The binder covers a broad face of a type II toxin-antitoxin system HicA family toxin from Hyphomicrobiales. This surface comprises a small β-sheet, the loops leading out of it and one side of a neighbouring helix. The binder is a 94-residue minibinder that lays its own strands across it. Every structure and outcome described here is a computational prediction, and none has been measured.

Target sequence: MPPRDFDLDIQAIRRRLEREGWRIRPSKGPHDIDTMPGRPHVAVPRGRGSLPPGTARSIARNAGWLDGSEEP

Starting binder sequence: ENYIIIRVTFTFKLKVSDEGGKKIAEELARKMLGEKNLSFDWAFDEEEKLYVLVIMLPGKYPDDFYQLGSVDLLKDKDGNLKLIFFLLILINLQ

The predicted pose of the binder on its target:
Amino acid sequence: MPPRDFDLDIQAIRRRLEREGWRIRPSKGPHDIDTMPGRPHVAVPRGRGSLPPGTARSIARNAGWLDGSEEP
Amino acid sequence: ENYIIIRVTFTFKLKVSDEGGKKIAEELARKMLGEKNLSFDWAFDEEEKLYVLVIMLPGKYPDDFYQLGSVDLLKDKDGNLKLIFFLLILINLQ
Repeated sequence: MPPRDFDLDIQAIRRRLEREGWRIRPSKGPHDIDTMPGRPHVAVPRGRGSLPPGTARSIARNAGWLDGSEEP
Repeated sequence: ENYIIIRVTFTFKLKVSDEGGKKIAEELARKMLGEKNLSFDWAFDEEEKLYVLVIMLPGKYPDDFYQLGSVDLLKDKDGNLKLIFFLLILINLQ
């Protein structure tokens, strides 16, 4: 059973962030930093491929994609 | 999962270089989160004229990290350091 409701693929993550209005800032390190008013900034590795599930989950959490996942 | 987003603003009466301000932000992040092994990636936001930082708990590889929050680093009109932290705190409910 796939419990994830977020992408692991770097380009899919990037596309979702862009679609939601996040603005991309290049960094001197290995990540782009995406910004959205009222949210923590989000680091997304450059390149292609999939992230480890824990990494992708932390990105999704900070992006607000896991908000309200608890059921009554 | 339930989360709290905590926004904390630190205003200083302190004039430092950008590098000095970054070091202060990183040290403060370690103290606030109680973690010694944090890594930080900084970028400059050209539109807002400030530095942005993501606070990470690193793994063995560059693509293996856990994101804990972020910081804005700016200086006020008098050149004093200002840091704005956004921290995401997990809440366990039973």

At the outset, the binder's second and third strands lie against the target's sheet around Arg25, Ile33 and His41, with binder Asp41 reaching the target loop from Ser27 to His31. The binder's fourth strand runs past the target helix bearing Thr55, Ser58 and Arg61, and its fifth meets the loop around target Pro40. All substitutions are in the binder. Each mutant is made from, and compared with, the incumbent, the best design so far.

## Mutant 1: positions 43 and 70

Changing Ala43 to Ile and Ser70 to Leu gives a mutant far inferior by the score. No reliable pose is predicted. In the incumbent, binder Ala43 rests against target Arg25, Ser27 and Ile33, while binder Ser70 touches target Pro40 and hydrogen-bonds to the backbone of target His41. Both replacements add bulk, and leucine has no hydroxyl for hydrogen bonding, so either could be responsible.

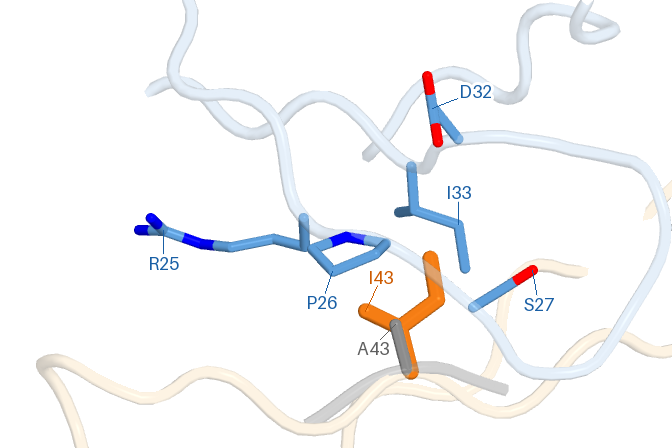
Ala43 to Ile, laid onto the incumbent's pose near target Arg25, Ser27 and Ile33, with the old side chain gray, the new one orange and target residues blue. These views use one predicted model apiece and draw its polar contacts as dashes; the text counts only contacts that most of the models share.

## Mutant 2: positions 43 and 63

With Ala43 to Thr and Asp63 to Glu, the design is inferior by the score. Binder Thr43 gains a hydrogen bond to the backbone of target Pro26 but leaves Arg25, and nearby binder Asp41 loses its hold on target Ser27 and Gly29. In a binder loop, Asp63 had touched target Pro45 and bonded through its backbone to Thr55, whereas Glu63 only grazes the target. The new hydrogen bond apparently does not repay these losses.

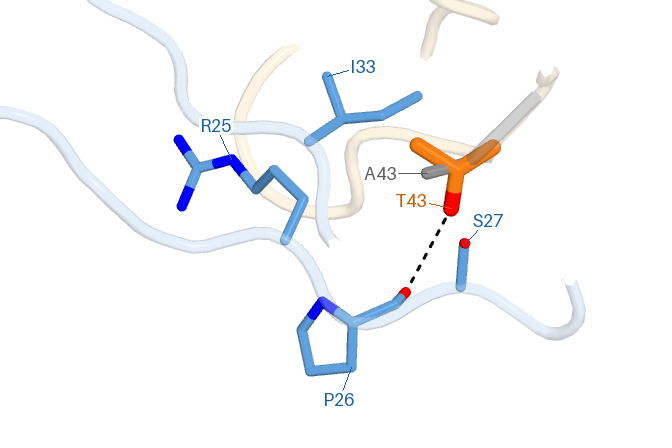
Ala43 to Thr beside target Arg25, Pro26, Ser27 and Ile33.

## Mutant 3: positions 54 and 88

The pairing of Val54 to Ile and Leu88 to Lys is far inferior by the score. The complex can no longer be modelled with confidence. Binder Val54, on the third strand, is enclosed by target Ile33, His41, Val42 and Ala43, where an extra carbon may not fit. Binder Leu88 lies against target Arg61 and Asn62, so lysine would bring like charges together. The two effects cannot be separated.

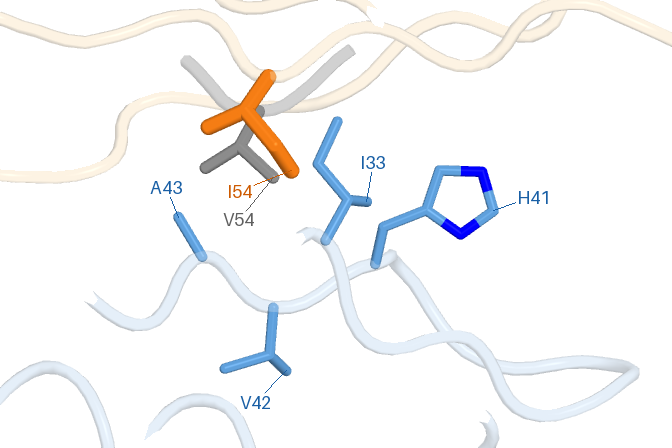
Val54 to Ile among target Ile33, His41, Val42 and Ala43.

## Mutant 4: positions 86 and 88

Phe86 to Met together with Leu88 to Pro is superior by the score, and this mutant becomes the incumbent. On the binder's fifth strand, flexible Met86 covers the same target residues as the aromatic ring did: Gly38, Arg39 and Pro40. Binder Pro88 touches target Pro40, where leucine had touched Arg61 and Asn62.

Elsewhere, binder Ile5 reaches target Pro40, and binder Asp64 and Gln67 gain hydrogen bonds to target Thr55 and Arg61 respectively. Binder Glu1 gives up its salt bridge to Arg61, and binder Phe65 loses some packing. The smaller side chains may let the sheet settle differently, though neither can be credited alone.

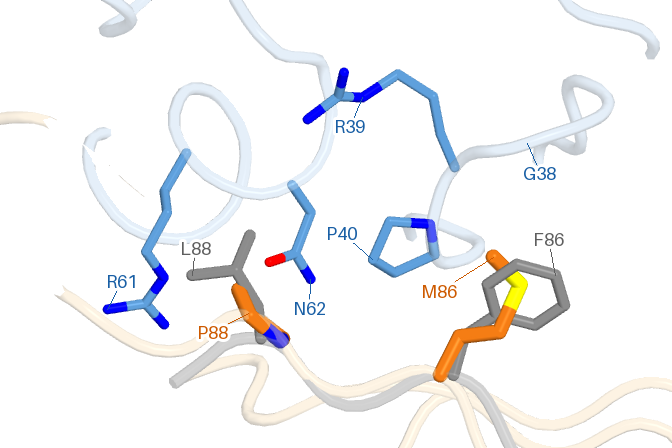
Phe86 to Met and Leu88 to Pro near target Gly38, Arg39, Pro40, Arg61 and Asn62.

## Mutant 5: positions 1, 43 and 65

This mutant combines Glu1 to Asn, Ala43 to Ile and Phe65 to Tyr, and by the score it is far inferior. Binder Asn1 loses the salt bridge to target Arg57 and the backbone pairing with Ser69 that glutamate makes in the incumbent. Binder Ile43 no longer touches target Arg25, and binder Tyr65 lacks phenylalanine's contact with target His31. Binder Asp41 again parts from target Gly29, hinting that a larger residue at 43 disturbs its own strand.

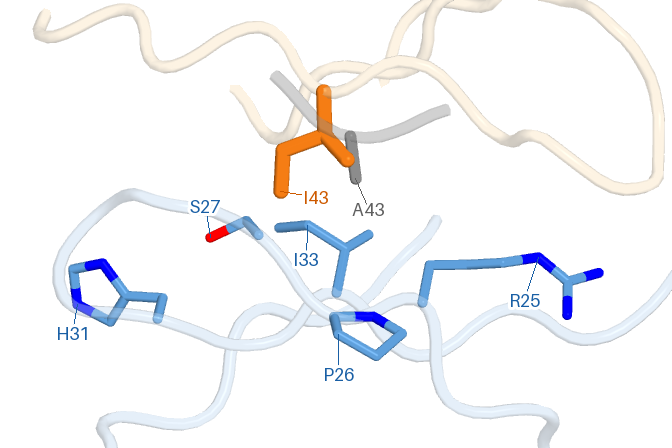
Ala43 to Ile with target Arg25, Ser27, His31 and Ile33.

## Mutant 6: position 43

Ala43 to Leu, made alone, is far inferior by the score. Leucine touches the same target residues as alanine, Arg25, Ser27 and Ile33, but the surrounding packing suffers. Binder Asp41 loses packing against target Gly29, binder Val52 against target Thr35, and binder Phe65 against target His31. The likely explanation is that a methyl group already fills this space and anything larger props the two sheets apart.

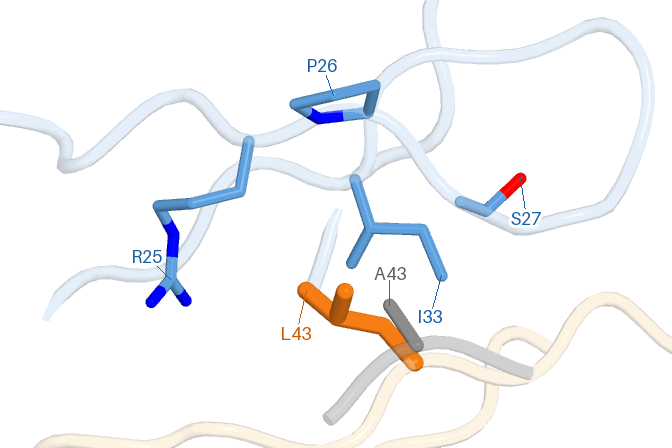
Ala43 to Leu against target Arg25, Ser27 and Ile33.

## Mutant 7: positions 1 and 43

When Glu1 to Gln accompanies Ala43 to Leu, the result is far inferior by the score. Neutral binder Gln1 rests against target Glu71, giving up the links to Arg57 and Ser69. Binder Phe65 and Tyr66 gain packing around the target helix, but binder Asp45 and Val52 lose theirs on target Arg25 and Thr35. Since Leu43 alone is enough for a large decline, little can be learned about Gln1.

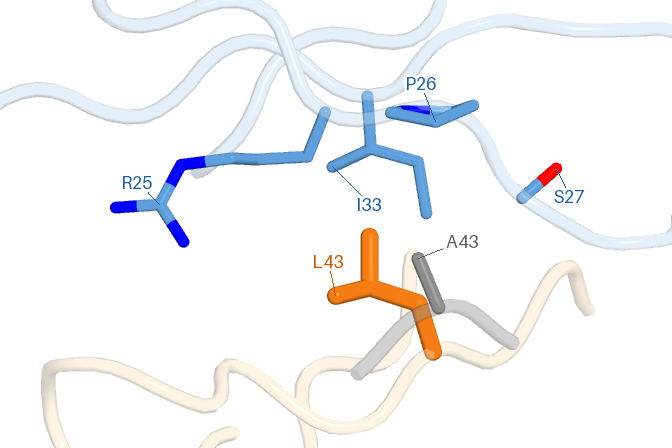
Ala43 to Leu beside target Arg25, Pro26, Ser27 and Ile33.

## Mutant 8: position 65

Phe65 to Glu proves superior by the score and is carried forward. The binder's phenylalanine, on the fourth strand, merely lay against target His31. Glutamate hydrogen-bonds to that histidine and keeps the backbone bond to target Thr55. A carboxylate is a good partner for an imidazole NH, and it may also suit a surface rich in arginine. New backbone pairings join binder Trp42 to target Lys28 and binder Glu1 to target Gly68, although binder Val52 slips off target Ile33.

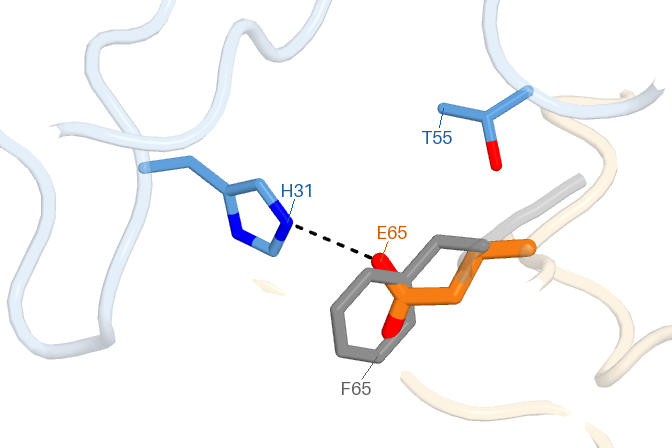
Phe65 to Glu with target His31 and Thr55.

## Mutant 9: position 53

Leu53 to Ser is about level with the incumbent by the score and is not retained. Either side chain only brushes target His41. Neighbouring side chains in a strand point to opposite faces, so with binder Val52 and Val54 facing the target, residue 53 probably faces away. Binder Val52 regains target Ile33 and the backbone pairings with target Lys28 and Gly68 lapse, with little net effect.

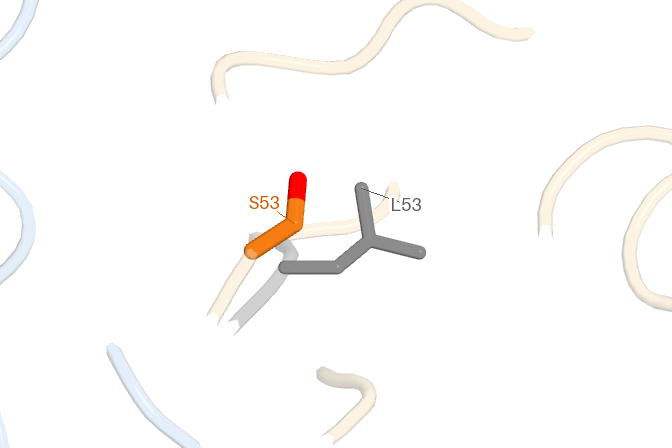
Leu53 to Ser, with no target residue close enough to be drawn.

## Mutant 10: positions 5, 65 and 68

Ile5 to Leu, Glu65 to Asp and Leu68 to Ala together make the design inferior by the score. On the binder's first strand, Leu5 keeps target Pro40 but loses Arg39. Binder Asp65, a carbon shorter than glutamate, no longer bonds to target His31, which suggests that reach matters as well as charge. Binder Leu68 had only marginal contact with target Arg61, and alanine makes no lasting contact. Binder Asp41 also lets go of target Gly29.

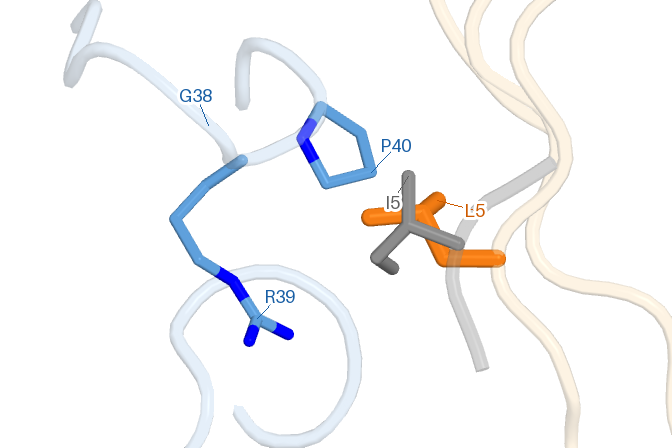
Ile5 to Leu by target Gly38, Arg39 and Pro40.

## Mutant 11: positions 1, 64 and 69

The substitutions Glu1 to Gln, Asp64 to Glu and Gly69 to Gln yield a design superior by the score, which takes over as incumbent. Binder Gln1 loses the salt bridge to target Arg57, but its backbone pairs with both Gly68 and Ser69 in the target's acidic tail, and it touches Glu71. Removing a negative charge may ease that approach.

Binder Glu64 keeps contact with target Pro52 while losing aspartate's hydrogen bonds to Thr55, and binder Gln69 has no persistent partner. Binder Asp63 gains packing on target Pro52, and binder Pro88 on target Asn62. These mixed changes do not establish which substitution helps.

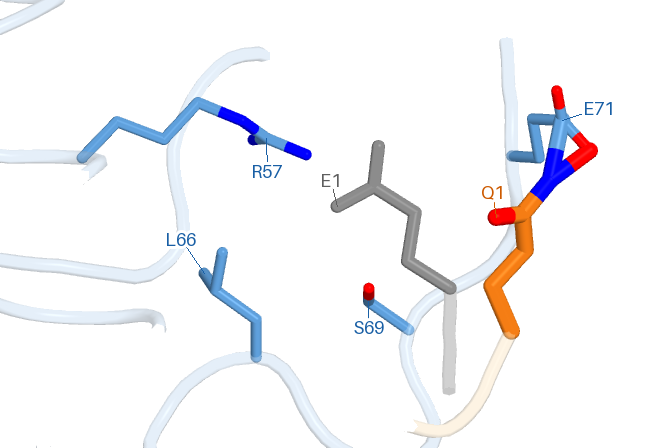
Glu1 to Gln near target Arg57, Leu66, Ser69 and Glu71.

## Mutant 12: positions 63, 67 and 88

By the score, a mutant bearing Asp63 to Glu, Gln67 to Met and Pro88 to Val is far inferior. It has no dependable predicted pose. In the incumbent, binder Gln67 spans the target's sheet and helix: its side chain bonds to the backbone of target Ala43, and its own backbone to Ser58 and Arg61. Methionine cannot reproduce the amide's bond, making it a plausible cause. However, the other substitutions also alter residues in contact with target Pro52, Arg61 and Asn62.

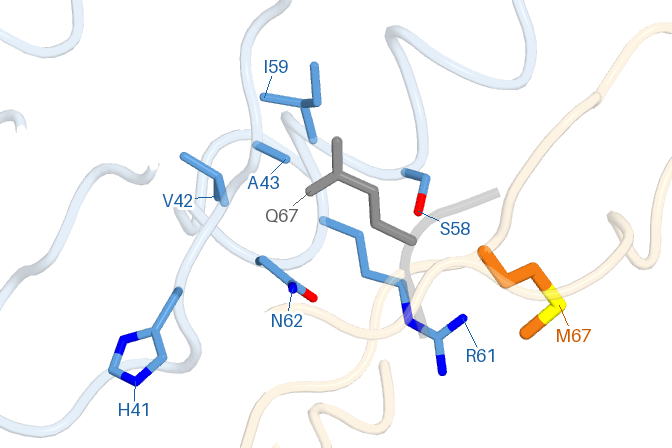
Gln67 to Met among target His41, Ala43, Ser58, Ile59 and Arg61.

## Mutant 13: positions 43 and 65

Ala43 to Leu with Glu65 to Asp is far inferior by the score. The prediction finds no convincing arrangement of the two chains. Earlier mutants suggest why: binder Leu43 seems too large for the space beside target Ser27 and Ile33, and binder Asp65 too short to bond to target His31.

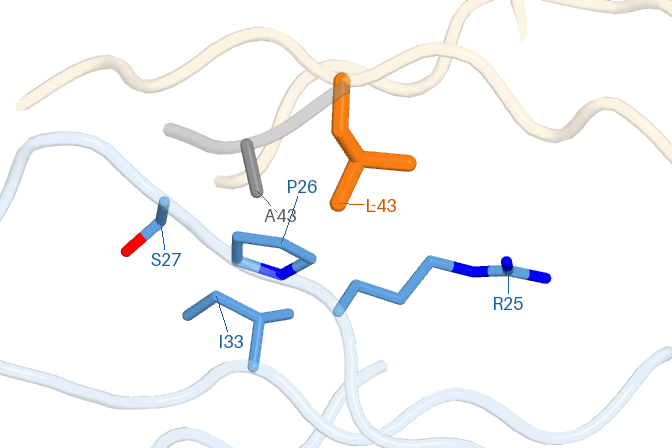
Ala43 to Leu near target Arg25, Ser27 and Ile33.

## Mutant 14: positions 5 and 65

Introducing Ile5 to Leu and Glu65 to Arg leaves the design far inferior by the score. This time binder Leu5 preserves the contacts with target Arg39 and Pro40. Binder Arg65 keeps the backbone bond to target Thr55 but loses the bond to His31, and binder Trp42 unpairs from target Lys28. The charge reversal is the likelier cause, since it brings a long cation to an already basic face, but it is not tested alone.

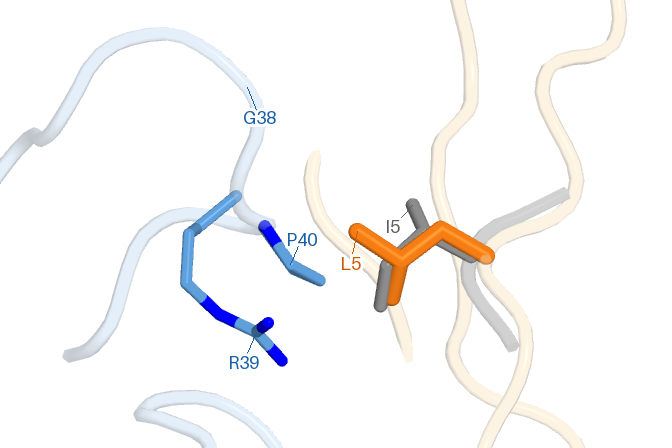
Ile5 to Leu next to target Gly38, Arg39 and Pro40.

## Mutant 15: positions 1, 41 and 68

Gln1 to His, Asp41 to Glu and Leu68 to Met give a mutant that is inferior by the score. Binder His1 loses the backbone pairing with the target's tail. Binder Glu41 still bonds to target His31 but loses aspartate's bonds to Ser27 and the Gly29 backbone, suggesting that the shorter acid fits this loop more closely. Binder Met68 gains packing on target Val42, Ala43, Ser58 and Ile59, and binder Tyr3 and Glu47 gain polar contacts, yet these evidently do not offset the losses.

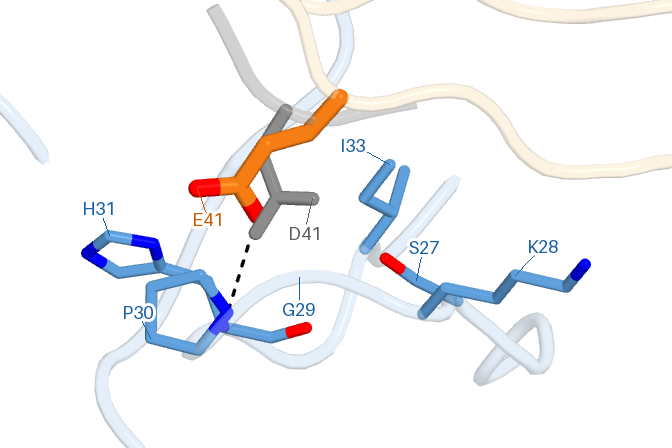
Asp41 to Glu at the target loop of Ser27, Lys28, Gly29, Pro30 and His31.

## Mutant 16: positions 44 and 64

With Phe44 to Gln and Glu64 to Trp, the mutant is far inferior by the score. Its placement on the target is uncertain. Binder Phe44 hardly meets target Arg25 and may serve mainly to support the binder's own fold, which a polar replacement could weaken. Binder Glu64 lies against target Pro52, near the start of the helix, where tryptophan may be too bulky.

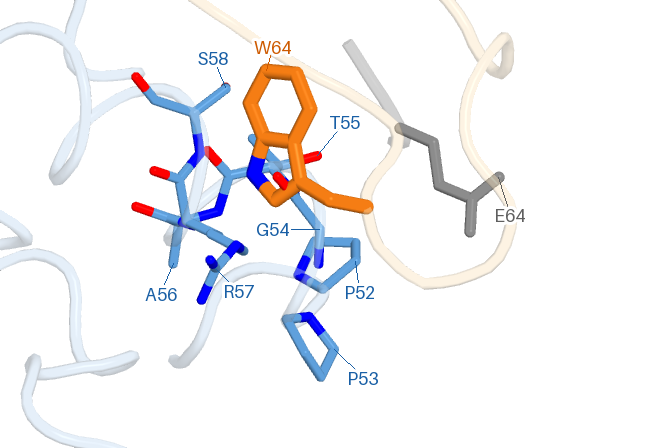
Glu64 to Trp, laid onto the incumbent's pose near target Pro52, Gly54, Thr55 and Ser58.

## The resulting design

The best design is mutant 11, which is far superior to the start by the score and has a confidently predicted interface. It carries Glu1 to Gln, Asp64 to Glu, Phe65 to Glu, Gly69 to Gln, Phe86 to Met and Leu88 to Pro.

Final binder sequence: QNYIIIRVTFTFKLKVSDEGGKKIAEELARKMLGEKNLSFDWAFDEEEKLYVLVIMLPGKYPDEEYQLQSVDLLKDKDGNLKLIFMLPILINLQ

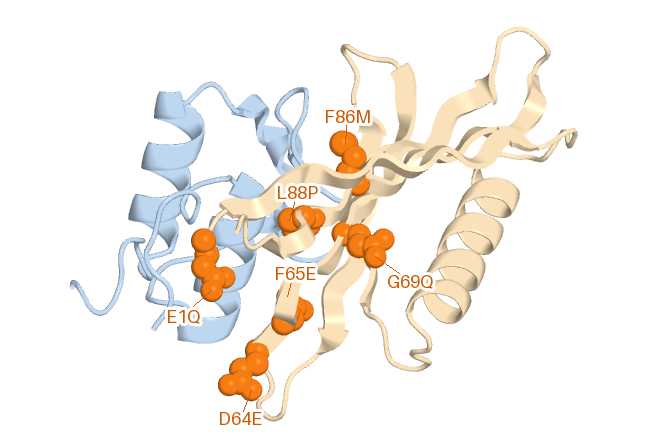
The final complex, with the target pale blue, the binder pale orange and side chains that differ from the start shown as orange spheres.

The predictions favor a close fit between the sheets, with alanine at binder position 43 and valines at 52 and 54 over target Ile33, Thr35 and His41. Around this centre they favor well-placed acids: binder Asp41 and Glu65 for target His31 and its loop, and binder Asp45 and Glu47, never varied, for target Arg25 and Arg23. Binder Gln67 and Ser70 supply hydrogen bonds to the target's backbone. At the edges, the favored design has binder Ile5 and Met86 on target Arg39 and Pro40, binder Pro88 against the helix, and neutral binder Gln1 along the acidic tail.

The clearest thing to avoid is a side chain larger than alanine at binder position 43. On evidence from combined substitutions only, the predictions also disfavor changing the length of the acids at binder positions 41 and 65, placing a positive charge at 65 or 88, adding bulk at 54, and putting hydrophobic side chains in place of the polar ones at 64, 67 and 70.